Student: The target is a bacterial polymerase beta nucleotidyltransferase domain-containing protein: MTTEQQIVATFLPFAPEKIILFGSQAHGGNDEFSDIDLIIVYKTEKRFMDRLRDLYMAWNFSKAVDILAYTPDEFNMMIRENPFIQDAVANGKTLYARPH

The starting binder is a nanobody, numbered sequentially rather than by an antibody scheme: QVQLVESGGGLVQAGDSLRLSCAASGRTSSLSRMGWFRQAPGKERERVASIVLAIGYTDYADSVKGRFTISRDNAKRTLYLQMNTLKPEDTAVYYCAARDYNYNDYWGQGTQVTVSS

Modelled complex:
Amino acid sequence: MTTEQQIVATFLPFAPEKIILFGSQAHGGNDEFSDIDLIIVYKTEKRFMDRLRDLYMAWNFSKAVDILAYTPDEFNMMIRENPFIQDAVANGKTLYARPH
Amino acid sequence: QVQLVESGGGLVQAGDSLRLSCAASGRTSSLSRMGWFRQAPGKERERVASIVLAIGYTDYADSVKGRFTISRDNAKRTLYLQMNTLKPEDTAVYYCAARDYNYNDYWGQGTQVTVSS
């Protein structure tokens, strides 16, 4: 299993709409804080901190991860309004998108 | 717009403990993660430990697991690194670092830790 396949398998139980790898790892660079930077988009009624706790608790690899967790509505707003998220998505790699 | 100042470094013997502190000031409410890094002479800087501030999730380099503990105070303005069972290979300059939610990184000037055998 590749690292990308492991990421998808780890978070698939949350029924995500999207999993996006961004940052230096999407382009083969280095990031001193984290090995892996992820945007995870999934439907949830949980507050931001409770989402992070659930997602970080699912992570059991030795690599350091940073996770941004959005609902689909929040993500749609962020890609319209937030320059950092616009850049992360434009230069990132979609690892998973829910089929319809 | 975040300033980080490390303290607590020094010279100790193998087997000793040492506690590093990092005082954060400025716009600290925008920080998502803080961590400790170290750089030995002739080596690349490496991540030692980090903590996701919102939830307290921690990670450690394999070389320090079980010996080092990252933590912070209740006000979330001071980051700590408790270093137990120190070894000569832990000798390095230790840096405090922080990341905000826009992925801007902030670094302290470092504090020297020297472990003699």

How does it sit?

Tutor: Every structure and binding outcome here is computed, not measured. The binder's CDR2 lies against the target's helical Met49, Leu52, Arg53 and Tyr56. Binder arginines 33, 45, 47 and 99 pair with the target's acidic Asp31, Glu32, Asp35 and Asp66. Several binder residues surround target Phe33, while CDR3 tyrosines reach target Phe22, Phe48 and Phe84.

Student: The first mutant changes arginine 33 to tyrosine, glycine 35 to asparagine and alanine 97 to serine. All three original residues touch target Phe33, Gly35 barely. Arg33 also bonds to target Asp66, Tyr56 and the Val65 backbone. What's the binding outcome?

Tutor: A large predicted reduction, with no reliable pose. Losing the Asp66 salt bridge may matter, but the swaps cannot be separated.

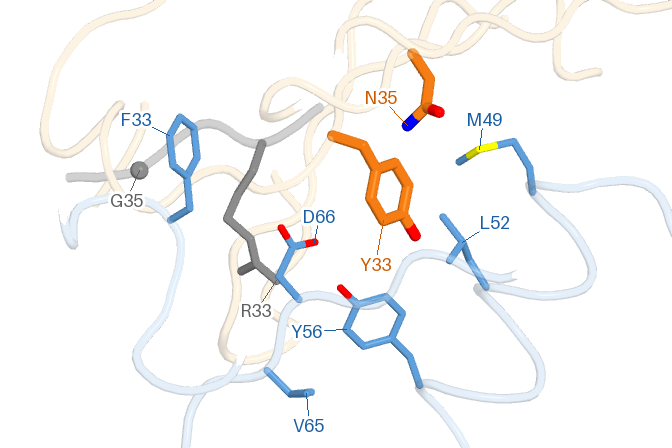
Arginine 33 to tyrosine and glycine 35 to asparagine, with old side chains gray, new ones orange, and target residues including Phe33 and Asp66 blue. In every panel, a dashed line is a polar contact in that particular model; the description keeps to bonds found in a majority of the models.

Student: CDR3's Asp105 rests on target Phe33, near the like-charged Asp31. Is aspartate 105 to serine likely to make the binder stickier?

Tutor: No, likely unchanged. The repulsion goes, but so does steady contact with Phe33, perhaps cancelling out.

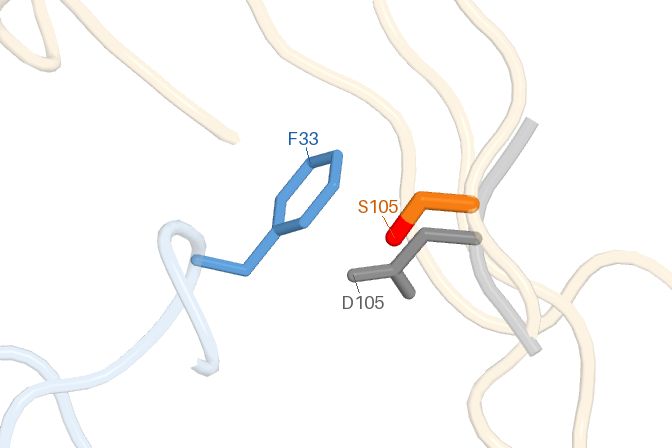
Aspartate 105 to serine, beside target Phe33.

Student: CDR2's Asp59 grazes target Ala64. Is the interaction reinforced by aspartate 59 to threonine?

Tutor: No, likely undermined. Threonine makes no steady contact. Binder Arg47 and Arg99 gain hydrogen bonds while Arg33 and Tyr103 lose some, so the cause may be indirect.

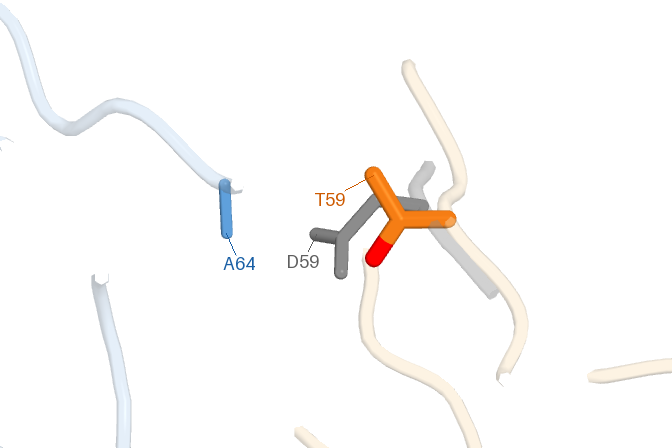
Aspartate 59 to threonine, beside target Ala64.

Student: CDR3's Asn104 has no steady target contact. What would you anticipate from asparagine 104 to leucine?

Tutor: Essentially no predicted change. Leucine finds no partner either.

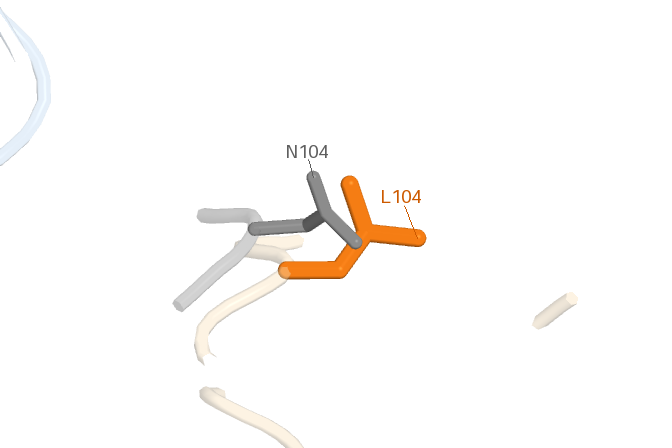
Asparagine 104 to leucine, with no target residue close enough to show.

Student: CDR3's Asn102 brushes target Phe84. Does asparagine 102 to arginine improve binding, or is it a liability?

Tutor: It's a predicted liability. Arginine also just brushes Phe84, so the contacts don't explain the decline.

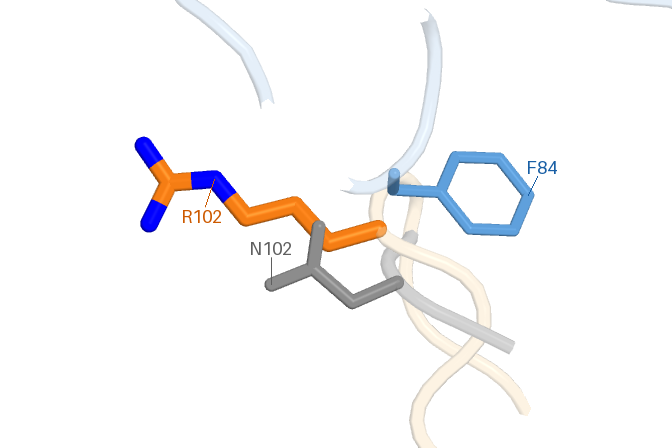
Asparagine 102 to arginine, beside target Phe84.

Student: This mutant combines valine 52 to isoleucine, alanine 54 to leucine and aspartate 105 to serine. Val52 lies against target Tyr56, Ala54 grazes Met49, and Asp105 touches Phe33. Does it weaken the interaction?

Tutor: No, the modelled interaction tightens, and this becomes the baseline. Ile52 and Ser105 keep those partners, while Leu54 reaches target Leu52 and Arg53. Binder Tyr101 gains target Met49 and Leu52, though some other contacts lapse. Fuller hydrophobic cover of the helix may help, especially as the serine alone is neutral, but no single swap can take the credit.

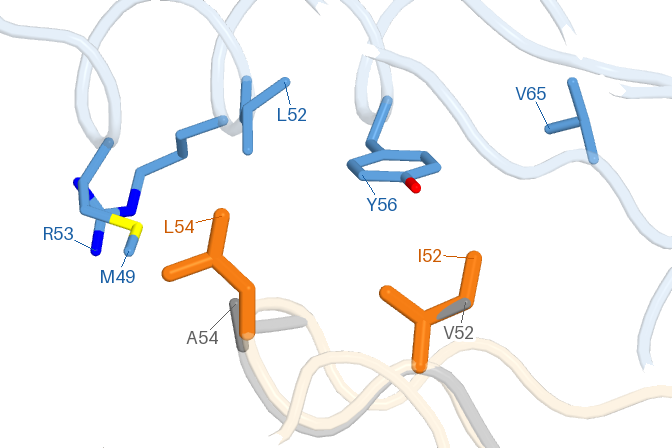
Alanine 54 to leucine and valine 52 to isoleucine near target Leu52, Arg53 and Tyr56, with the old binder laid onto the new pose.

Student: CDR2's Gly56 makes no steady target contact. How does glycine 56 to serine turn out?

Tutor: Predicted binding drops. Serine adds no contact, and binder Leu54 slips from target Leu52 and Arg53 toward Met49. Glycine may allow a loop shape that serine resists.

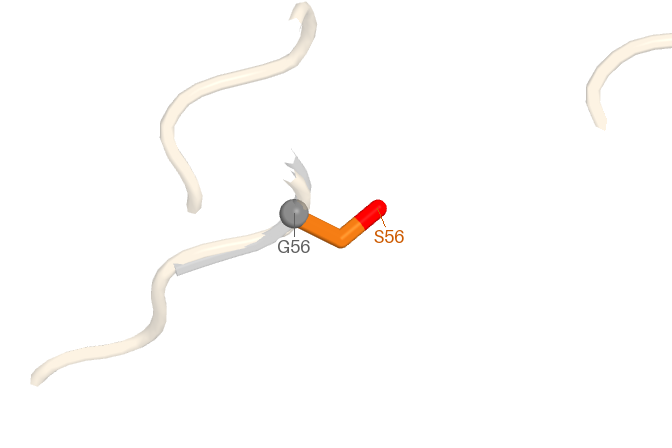
Glycine 56 to serine, with the old binder laid onto the new pose and no target residue close enough to show.

Student: Binder Ser105 now touches target Phe33. Would serine 105 to methionine make the binder stickier?

Tutor: No, likely less sticky. Methionine touches the same ring without finding another partner. Its bulk may be awkward there, though the contacts leave the cause unclear.

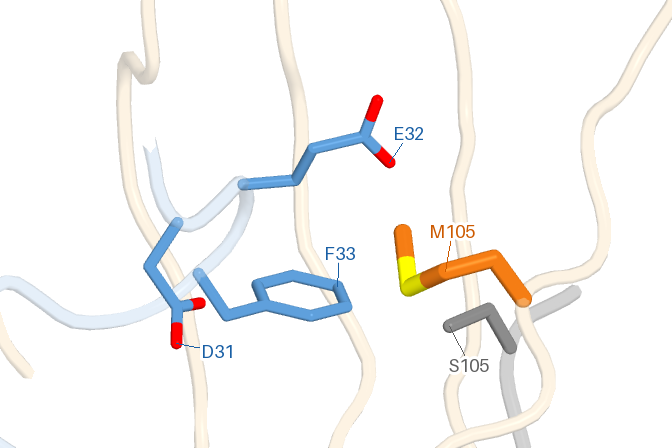
Serine 105 to methionine, near target Asp31, Glu32 and Phe33.

Student: CDR3's Tyr103 sits against target Phe22, Leu68 and Phe84 and hydrogen-bonds to Asp37. Does tyrosine 103 to isoleucine reinforce the interaction?

Tutor: No, likely severely undermined. Isoleucine keeps Leu68 and Phe84 but loses Phe22 and Asp37. The site seems to suit a ring with a polar tip.

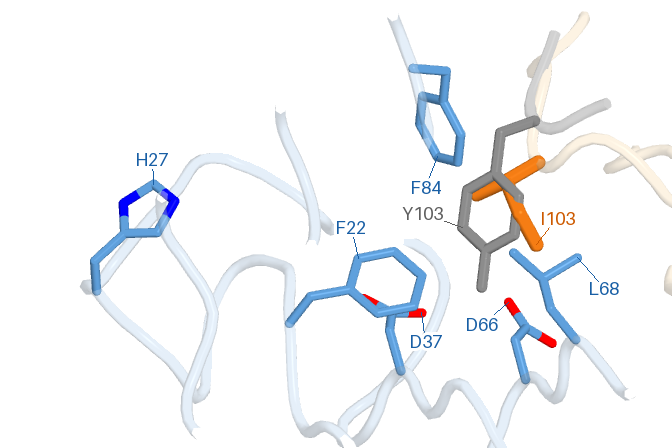
Tyrosine 103 to isoleucine, among target Phe22, Asp37, Leu68 and Phe84.

Student: Binder Asn104 still lacks a steady partner. What would you expect from asparagine 104 to leucine on this baseline?

Tutor: Again, essentially no predicted change. The leucine makes no lasting contact for its hydrophobicity to strengthen.

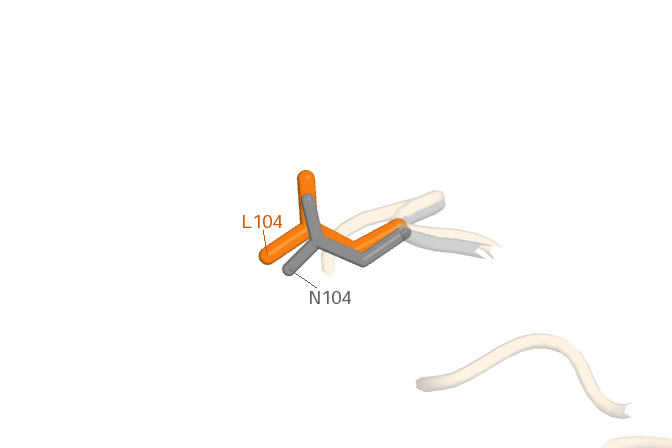
Asparagine 104 to leucine, with no target residue within drawing range.

Student: Take arginine 33 to tyrosine, isoleucine 52 to leucine and serine 105 to tyrosine together. Arg33 holds target Phe33, Val65 and Asp66, Ile52 meets Tyr56, and Ser105 meets Phe33. Improvement or liability?

Tutor: A severe predicted liability, with no dependable pose. Both mutants that lose their pose replace Arg33, which casts suspicion on that swap without isolating it.

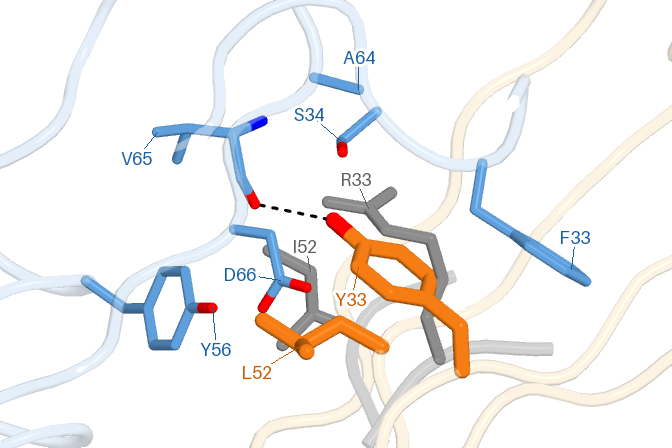
Arginine 33 to tyrosine and isoleucine 52 to leucine, near target Phe33, Tyr56 and Asp66.

Student: CDR3's Arg99 lies on target Phe33 and forms salt bridges with Asp31, Asp37 and Asp66. Does arginine 99 to leucine weaken the interaction?

Tutor: Yes, greatly, in the prediction. Leucine touches target Asn30 and Phe33, but the salt bridges vanish and the pose shifts. That acidic cluster probably needs a positive partner.

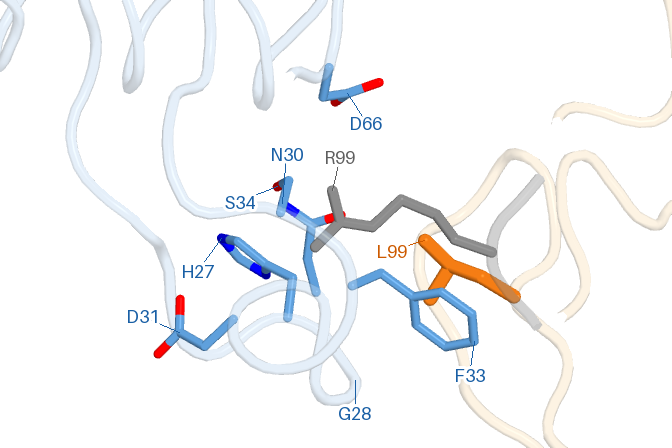
Arginine 99 to leucine, near target Asn30, Asp31, Phe33 and Asp66.

Student: CDR2's Thr58 has no steady hold on the target. What comes of threonine 58 to proline?

Tutor: No meaningful predicted shift. Proline makes no steady contact either, and the backbone apparently tolerates it.

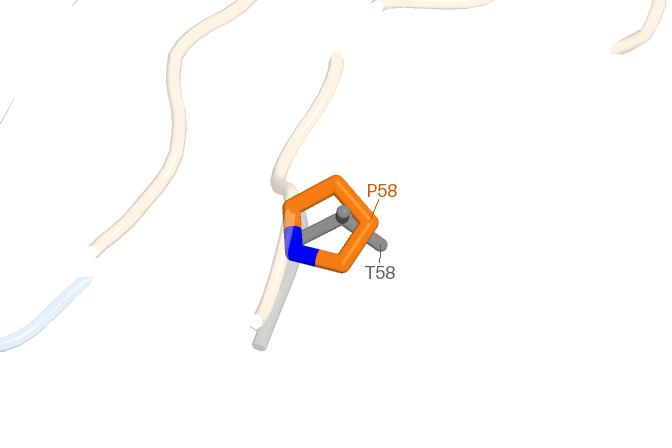
Threonine 58 to proline, with no target residue close enough to show.

Student: CDR3's Ala97 presses against target Phe33. Is alanine 97 to glycine likely to make the binder stickier?

Tutor: Yes, likely stickier, and the baseline adopts it. Glycine only skims Phe33. Removing the methyl may give the ring room to settle, though no new contact confirms that.

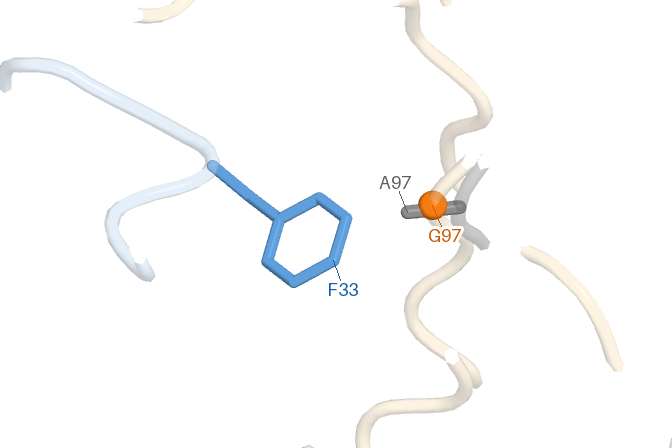
Alanine 97 to glycine, beside target Phe33.

Student: Binder Tyr103 still contacts target Phe22, Asp37, Leu68 and Phe84. Is the interaction reinforced by tyrosine 103 to proline?

Tutor: No, likely undermined. Proline keeps only Phe84, and binder Arg99 loses a hydrogen bond to target Ser34. Proline presumably lacks the reach, and it has no hydroxyl for Asp37.

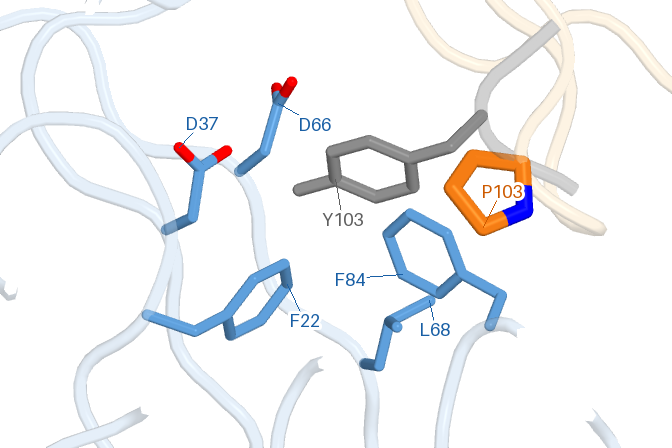
Tyrosine 103 to proline, among target Phe22, Asp37, Leu68 and Phe84.

Student: CDR2's Tyr57 now leans on target Met57. What would you anticipate from tyrosine 57 to arginine?

Tutor: A predicted improvement, so it joins the baseline. Arginine hydrogen-bonds to the backbone of target Tyr56 and Trp59, while binder Ile55 picks up Met57. Its long side chain plausibly reaches carbonyls exposed at the helix end.

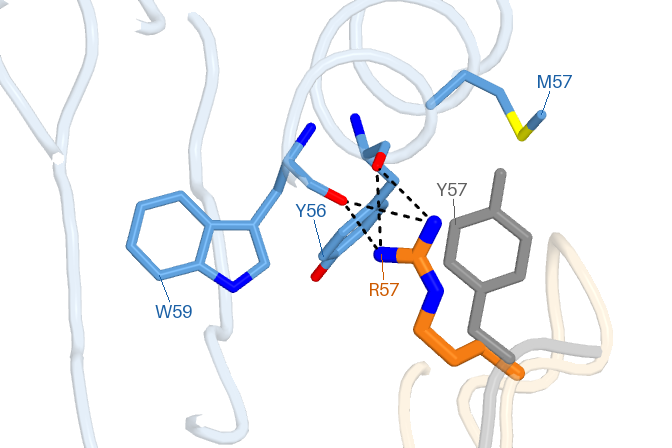
Tyrosine 57 to arginine, near target Tyr56, Met57 and Trp59.

Student: And tyrosine 103 to leucine, where the binder's ring meets those same hydrophobic residues and Asp37? Does it help or hurt?

Tutor: It's a predicted liability. Leucine keeps target Phe22, Leu68 and Phe84 and adds His27 and Asp66, yet loses Asp37, while binder Arg99 again loses its bond to Ser34. Hydrophobic packing alone apparently cannot replace the tyrosine.

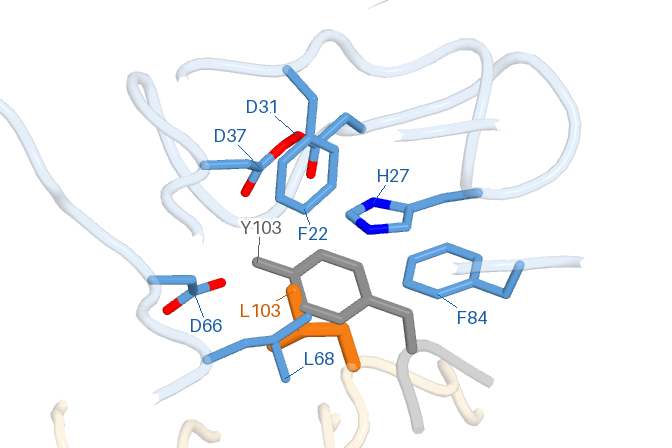
Tyrosine 103 to leucine, among target Phe22, His27, Asp37, Leu68 and Phe84.

Student: Which design is best overall?

Tutor: The one carrying Ile52, Leu54, Arg57, Gly97 and Ser105. Its predicted binding is far better than the starting design's, with a confidently modelled interface: QVQLVESGGGLVQAGDSLRLSCAASGRTSSLSRMGWFRQAPGKERERVASIILLIGRTDYADSVKGRFTISRDNAKRTLYLQMNTLKPEDTAVYYCGARDYNYNSYWGQGTQVTVSS

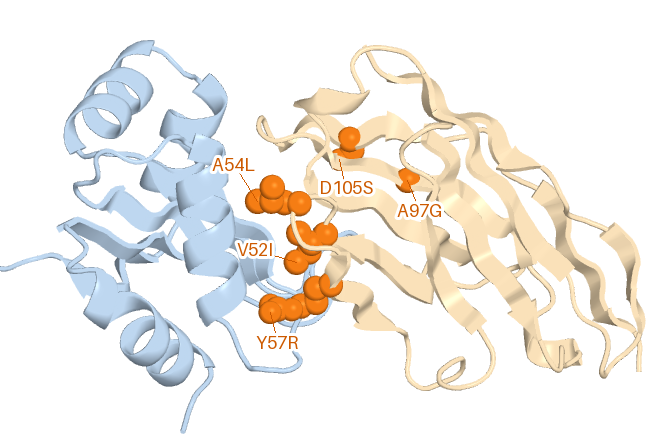
The final complex, with the target pale blue, the binder pale orange and side chains differing from the start as orange spheres.

Student: So what does this target want from a binder?

Tutor: The predictions favor positive charge facing its acidic loop and strands: binder Arg99 above all, probably Arg33, and the untested Arg45 and Arg47 alongside. They favor tyrosine at binder position 103, combining packing with a hydrogen bond to target Asp37. Against the target's helix, they favor hydrophobic side chains at binder positions 52, 54, 55 and 101, though these are not tested singly, and arginine at 57 to bond with the backbone. Around target Phe33, small residues at binder positions 97 and 105 fare well.

They argue against removing the charge at 99, putting aliphatic residues at 103, adding bulk at 105, or introducing Ser56, Thr59 or Arg102. The swaps at 58 and 104, which make no steady target contact, offer no predicted gain.